Tuning a minibinder against an ATP-grasp protein

The target is an ATP-grasp domain-containing protein from Planctomycetota, possibly just one domain of it.

Target sequence: MLYLQRFVQHPGYDIRILILDGQVLGSMKRISDTDFRTNVSRDARTDVHYPTATEVEYAQRAVACTGATLAGVDLLYDQAGELFVIEVNAVPGWRAFTRTTGIDVADQFVRWIEEHHG

The starting minibinder has 66 residues: MPIDPDLLEKVAKFLQRKSKEKKKRILKLYFSNGSEAIIEVDENGDVKFTLPDKDSMIKDVELLPQ

The predicted pose of the binder on its target:
């Protein structure tokens, strides 16, 4: 009973962490509505996320391997609770991230430009 | 669109502030796929964008003149 309940309670979300110049700018999670057996539009809720030290370390290492200055990192936990980096990307959906977290990504990038190249 | 329009707008406004001395200002974004975007503001504050066709991660930035 308990074993089956843990298996069924597998989290249905992923985590997006944005990295600017090697530092965490912010994070959100995208929570999938479980179980559409019909044709499903992509209805995912988003919430602000406060990443753990391990999540941050994984994201920072992943971005460092790409050499990107501004990137998003998508992570998830498998059924055993192991953390995986799924993708490093060009941050599709900046608007959703800004809406969810309150972090103005474009403004933060321009401020970074001014501080480092201005 | 390969670059978020909010980013383009904010970069343009930043460069317009820097061009108050009637100098042309240029910001180049270098992408991981080897392409680049160029945002230019001339002496009159007029903005020109030259954008790549494909999305990629921003790798580096160059602001001209320094």
């Amino acid at each position: 009973m308990l074993y089956l309940q843990r298996f069924v309670q597998h989290p249905g979300y992923d985590i997006r962490i944005l990295i600017l110049d090697g530092q965490v700018l912010g994070s959100m999670k995208r929570i999938s509505d479980t179980d559409f057996r019909t044709n499903v539009s992509r209805d995912a809720r988003t919430d602000v996320h406060y990443p753990t030290a391990t999540e941050v370390e994984y994201a920072q290492r992943a971005v460092a391997c790409t050499g990107a200055t501004l990137a998003g990192v998508d992570l998830l936990y498998d059924q055993a609770g192991e953390l995986f980096v799924i993708e490093v990307n060009a941050v599709p959906g900046w608007r959703a991230f800004t809406r969810t977290t309150g972090i103005d990504v474009a403004d933060q990038f321009v401020r970074w430009i001014e501080e480092h190249h201005g | 669109m390969p670059i978020d329009p909010d980013l383009l707008e904010k970069v343009a406004k930043f460069l317009q502030r820097k061009s108050k001395e009637k100098k042309k200002r240029i910001l180049k974004l270098y992408f991981s796929n080897g392409s680049e975007a160029i945002i230019e503001v001339d002496e009159n504050g007029d903005v020109k964008f030259t954008l790549p066709d494909k999305d990629s991660m921003i790798k580096d930035v160059e602001l001209l003149p320094q």

The target's site includes a helix spanning Ala106 to His117, nearby Trp94, and the stretches Thr66 to Ala71 and Val88 to Val91. Every residue named here from 66 upward is the target's, and lower numbers are the binder's. Nothing is measured in a lab: structures and binding effects are all computational predictions. Each step edits the running best, which changes only when a variant beats it.

1. Binder Val41, in the second strand, has no lasting contact with the target. How does Val41→Ala alter the interaction? The predicted interaction is essentially unaltered, so valine stays. Alanine is also out of contact, which probably explains the indifference.

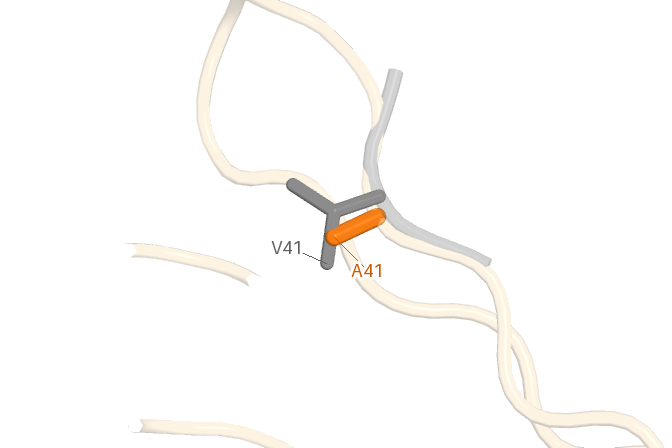
Val41→Ala, with the old side chain gray and the new one orange; target residues, blue in close-ups, are too distant to appear. Dashes in these pictures mark polar contacts in a single prediction; a bond that most other predictions lack is treated as absent in the text.

2. Binder Asp60 grazes target Thr69 and His117, while Leu63 rests on His117. Would Asp60→Val with Leu63→Phe bind better or worse than the running best? Far worse, by prediction. The variant finds no reliable placement on the target, so contacts cannot tell us which substitution is responsible.

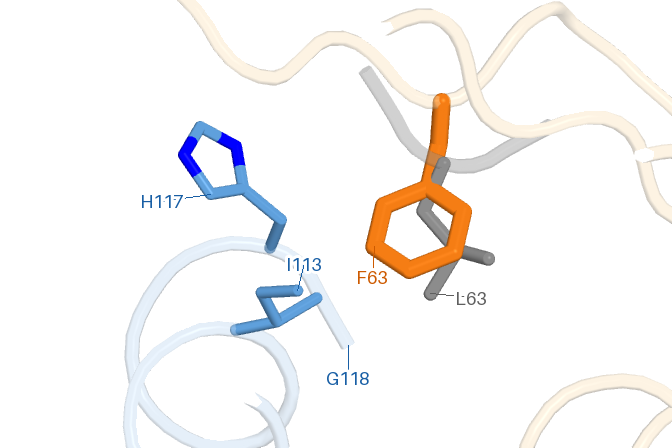
Leu63→Phe, with target Ile113, His117 and Gly118.

3. Binder Asp55 sits in a loop without a regular target partner. Does Asp55→Ile help or hurt? It helps predicted binding and is carried forward. Ile55 has no partner either, although binder Met1 now meets target Ala90 and Lys18 forms a salt bridge with Glu114. Local contacts don't explain the gain, which may be indirect.

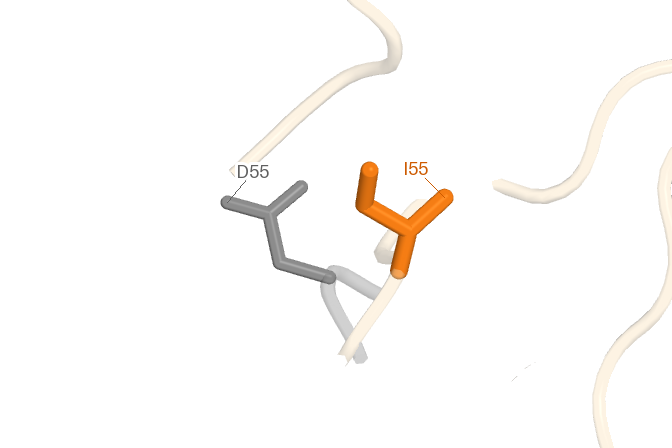
Asp55→Ile, with no target residue near enough to draw.

4. Binder Asp4 lies against target Trp94, and Leu63 against His117. What do Asp4→Glu and Leu63→Glu do to the interaction? The modelled interaction is greatly diminished. Glu4 keeps Trp94, but Glu63 only brushes His117, and binder Lys10 loses its salt bridge to Asp104. Trading leucine's nonpolar surface for a charge may be costly, though the two effects aren't separated.

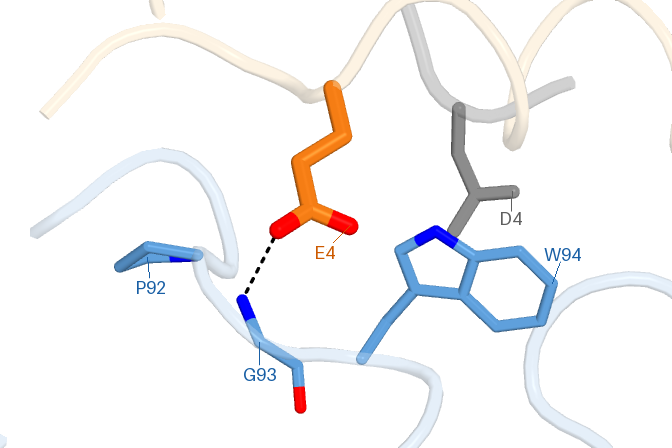
Asp4→Glu beside target Pro92, Gly93 and Trp94.

5. Binder Phe14, on the first helix, covers target Val110, Ile113 and Glu114, while Asp4 touches Trp94. Would Asp4→Tyr with Phe14→Ile bind better or worse? The prediction is much worse. The binder shifts, Tyr4 leaves Trp94, and Ile14 lands on Ala106, Asp107 and Val110. Either a bulkier residue 4 or the missing ring at 14 could unseat the helix.

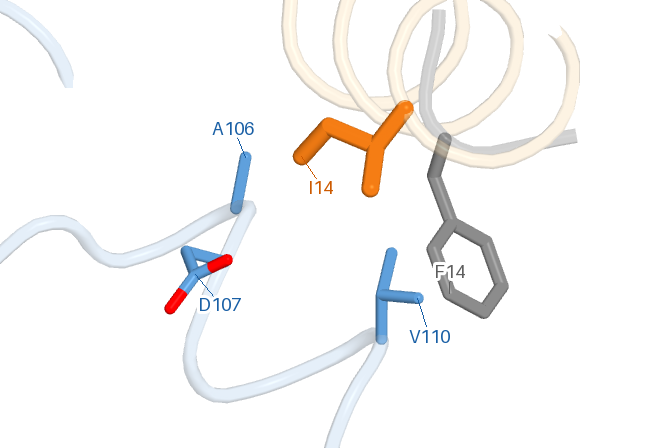
Phe14→Ile near target Ala106, Asp107 and Val110, with the old binder overlaid on the new pose.

6. Binder Lys59 makes a backbone hydrogen bond to target Thr69, and Val61 nestles against Phe109 and Ile113. Do Lys59→Tyr and Val61→Tyr help or hurt? They hurt computed binding. The backbone bond survives, but Tyr61 exchanges Phe109 for Trp112, suggesting that its ring fits poorly where valine sits.

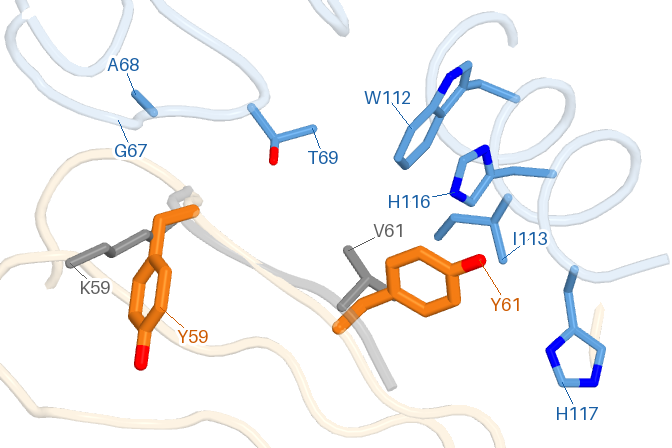
Lys59→Tyr and Val61→Tyr, with target residues including Thr69, Trp112 and Ile113.

7. Binder Asp4 contacts target Trp94, and Asp60 skims Thr69. How do Asp4→Pro and Asp60→Ser change the interaction? The predicted interaction is enhanced, and both join the running best. Each keeps its partner, and binder Asp6 gains a hydrogen bond to Trp94. Proline's rigid, nonpolar ring may suit tryptophan's flat face, but serine could contribute too.

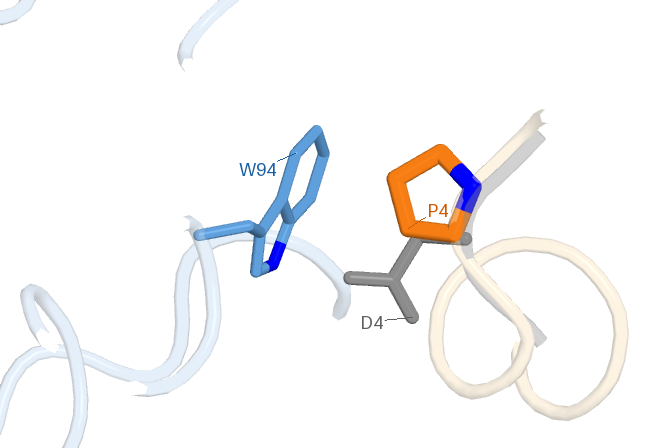
Asp4→Pro beside target Trp94.

8. Binder Ile58 forms backbone hydrogen bonds with target Thr69 and Leu70, and its side chain meets Leu70 and Phe109. Leu63 touches His117. Would Ile58→Thr with Leu63→Glu bind better or worse? Far worse in the prediction, with no dependable bound arrangement. Making nonpolar contact residues polar is a plausible cause, though neither can be singled out.

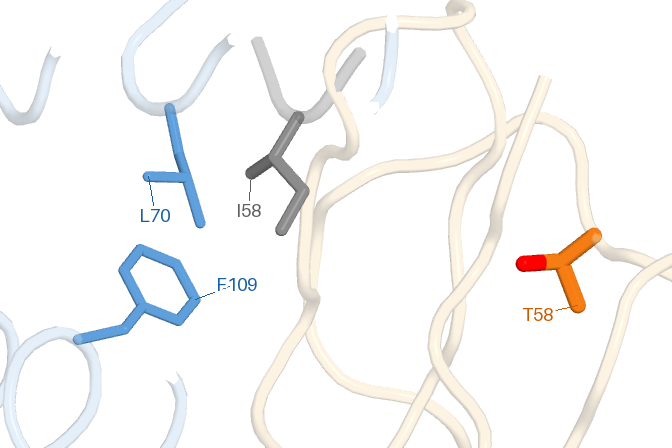
Ile58→Thr near target Leu70 and Phe109, with the variant overlaid on the earlier design's pose.

9. Binder Val61 still sits against target Phe109 and Ile113. Does Val61→Met help or hurt? It hurts predicted binding. Methionine keeps both partners and adds Thr69 and Trp112, so lost contacts aren't the explanation. Compact, beta-branched valine may simply support this strand better.

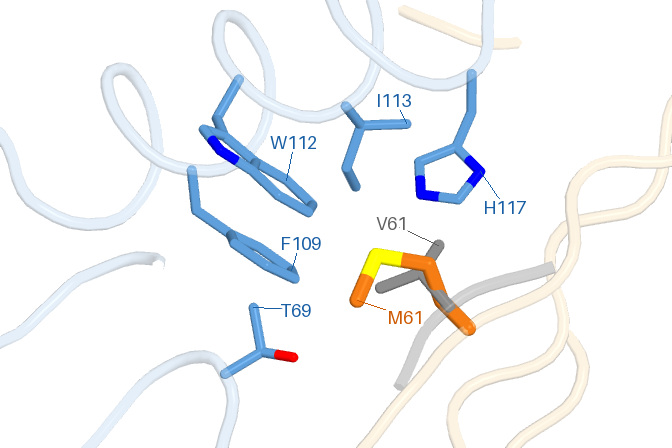
Val61→Met among target Thr69, Phe109, Trp112, Ile113 and His117.

10. Binder Leu7 touches target Trp94, Ala106 and Phe109, while Met57 lies among Thr66, Ala68, Ala71, Val88 and Asn89. How do Leu7→Phe and Met57→Phe affect the interaction? The computed interaction is sharply diminished. Both rings keep those partners, and Phe57 adds Ala90, but Met1 leaves Ala90 and Asp6 loses its bond to Trp94. The extra bulk may displace neighbours.

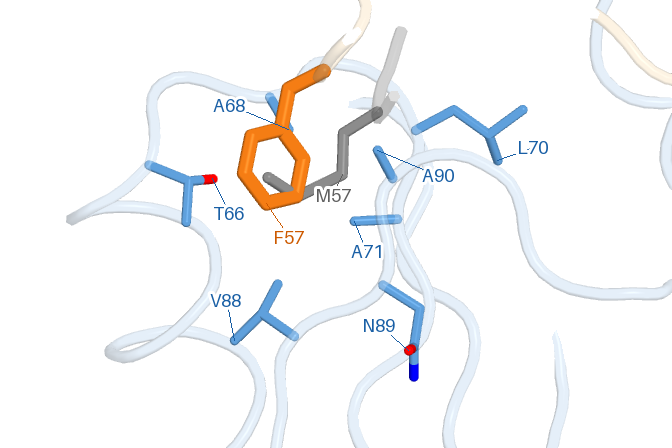
Met57→Phe, with target residues including Thr66, Ala71 and Val88.

11. Binder Pro65, near the chain's end, makes no consistent target contact. Would Pro65→Tyr bind better or worse? Neither: predicted binding is about the same, and proline stays. Tyrosine finds no partner, so its ring presumably adds little.

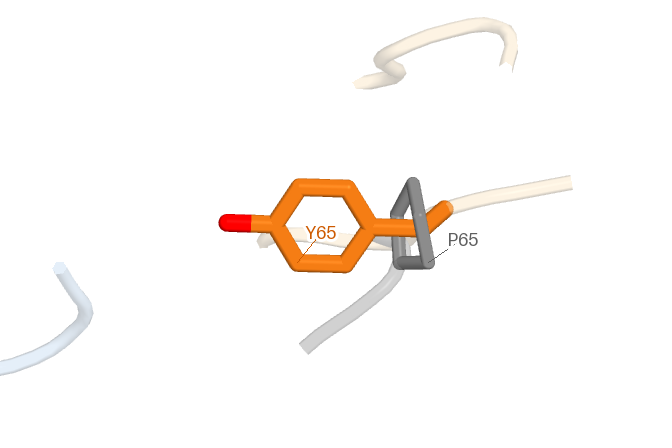
Pro65→Tyr, with no target residue within drawing range.

12. Binder Met57 occupies the patch around target Ala68 and Val88. Does Met57→Pro help or hurt? Neither, by prediction, so methionine remains. Proline gives up Thr66 and Ala68 but keeps Ala71, Val88 and Asn89. Both it and binder Ile55 reach Ala90, perhaps offsetting the loss.

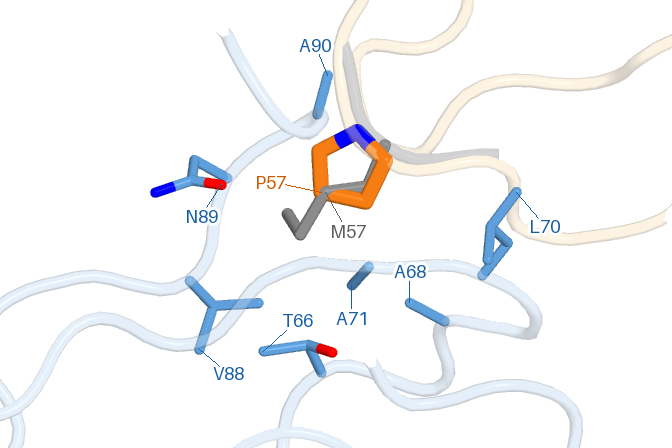
Met57→Pro, with target residues including Ala71, Val88, Asn89 and Ala90.

13. In the binder's strands, Leu29 touches target Phe109 and Leu63 touches His117. How do Leu29→Ile and Leu63→Phe alter the interaction? The modelled interaction hardly changes, and neither is kept. Ile29 loses Phe109 while Phe63 adds Ile113, so the effects may cancel. This tolerance of Phe63 casts suspicion on Val60 in step 2.

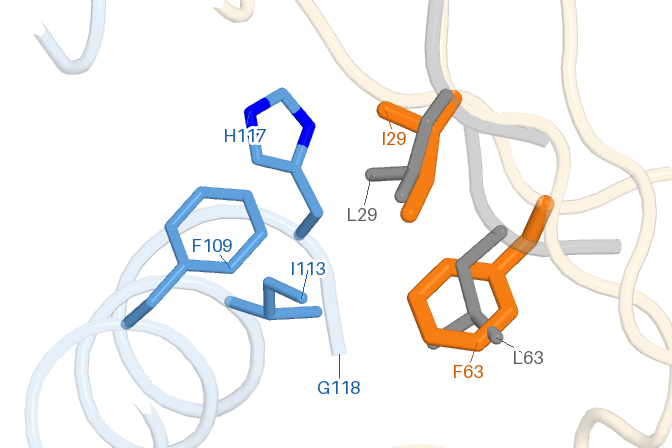
Leu29→Ile and Leu63→Phe, with target Phe109, Ile113, His117 and Gly118.

14. Binder Pro2, in the opening loop, has no persistent target partner. Would Pro2→Lys bind better or worse? About the same is expected, and proline stays. Lysine also remains unengaged, which is probably why its charge matters little.

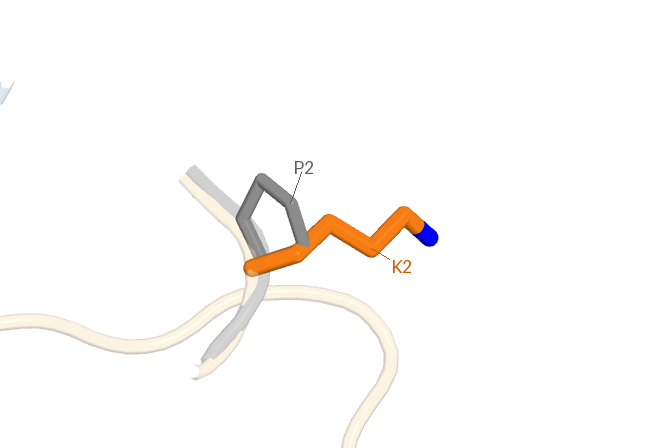
Pro2→Lys, with no target residue close enough to show.

15. Binder Val11 just reaches target Val110, and loop residue Ser32 has no stable contact. Do Val11→Ile and Ser32→Thr help or hurt? They help predicted binding, and both are kept. Ile11 still only grazes Val110, while Thr32 now rests on Ala68 and Met57 regains Ala90. Threonine's extra methyl may suit the small, nonpolar alanine, though the credit belongs to the pair.

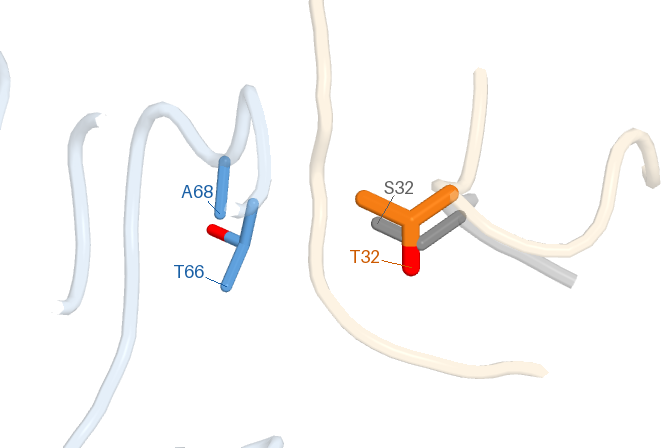
Ser32→Thr beside target Thr66 and Ala68.

16. Binder Leu7 spans target Trp94, Ala106 and Phe109, and Val61 meets Phe109 and Ile113. What do Leu7→Glu and Val61→Ala do to the interaction? The predicted interaction is greatly diminished. The binder shifts, with Glu7 lying against Trp94 and hydrogen bonding to its backbone, and Ala61 keeping only Ile113. Both let go of Phe109, a hydrophobic loss that new polar contacts apparently cannot repay.

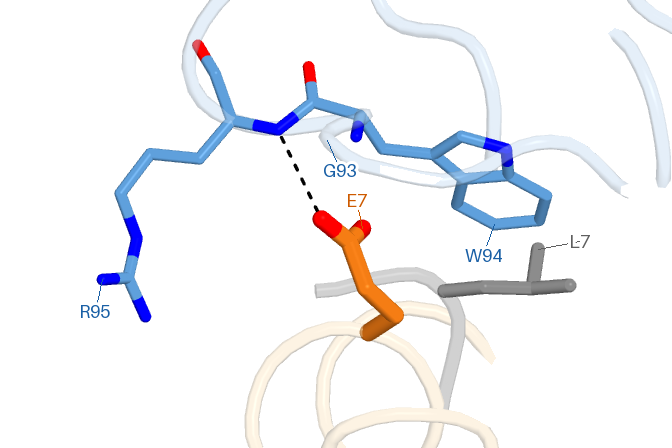
Leu7→Glu near target Gly93, Trp94 and Arg95, with the old binder overlaid on the new pose.

17. Binder Met1 touches target Ala90, and Asp6 hydrogen bonds to Trp94 while close to the similarly charged Asp104. Would Met1→Gln with Asp6→Glu bind better or worse? Computed binding is about the same, so neither is adopted. Gln1 hydrogen bonds to Ala90's backbone, while Glu6 merely brushes Trp94, Arg95 and Ala106. The new bond may make up for the old.

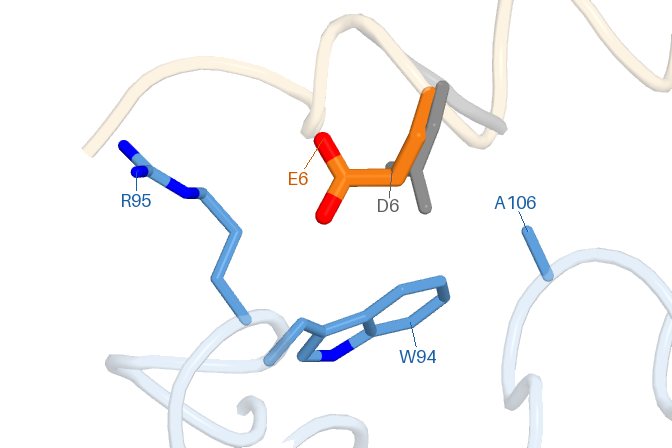
Asp6→Glu near target Trp94, Arg95 and Ala106.

18. Binder Met57 contacts target Thr66, Ala68, Ala71 and Val88 through Ala90. Does Met57→Phe alone help or hurt? It hurts predicted binding. The ring keeps the same partners, but Thr32 loses Ala68, Met1 loses Ala90, and Asp6 loses its bond to Trp94. Phenylalanine seems too bulky to fit without disturbing the rest of the interface.

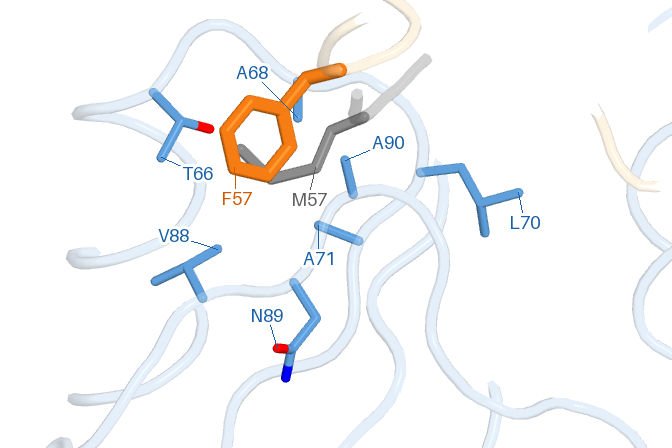
Met57→Phe, with target residues including Thr66, Ala68, Val88 and Ala90.

The overall best comes from step 15 and carries Asp4→Pro, Val11→Ile, Ser32→Thr, Asp55→Ile and Asp60→Ser. It is predicted to bind far better than the start, with a confidently modelled interface.

Final sequence: MPIPPDLLEKIAKFLQRKSKEKKKRILKLYFTNGSEAIIEVDENGDVKFTLPDKISMIKSVELLPQ

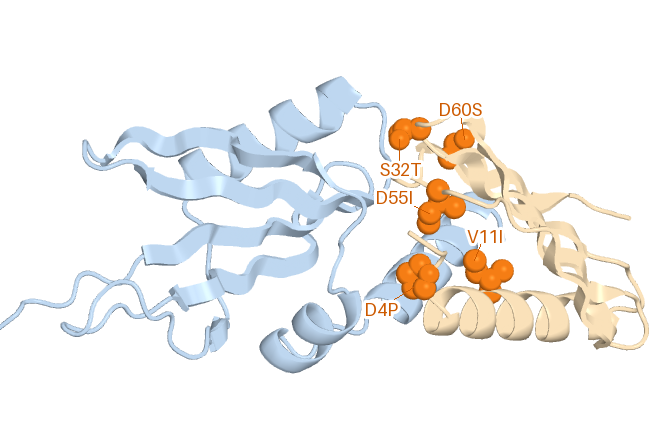
The final complex, with the target pale blue, the binder pale orange, and side chains that differ from the start as orange spheres.

So what does this target want? The predictions favor well-sized hydrophobic side chains along its helix: binder Leu7, Ile58 and Val61 around target Phe109, Phe14 and Leu27 on Ile113, and leucine or phenylalanine at 63 against His117. The backbone at binder 58 and 59 bonds to the target's Thr69–Leu70 segment, while Lys10 and Arg17 supply positive charges for Asp104 and Glu114. Binder position 57 accepts methionine or proline.

Around that core, the predictions favor Ile55, Pro4 together with Ser60, and Ile11 together with Thr32. They disfavor phenylalanine at 57 and methionine at 61, even though both keep their contacts. Paired substitutions also warn, less directly, against polar residues at 7, 58 and 63, resizing 7, 14 or 61, and valine at 60. In these models, the gains come from preserving the hydrophobic core and adjusting its surroundings.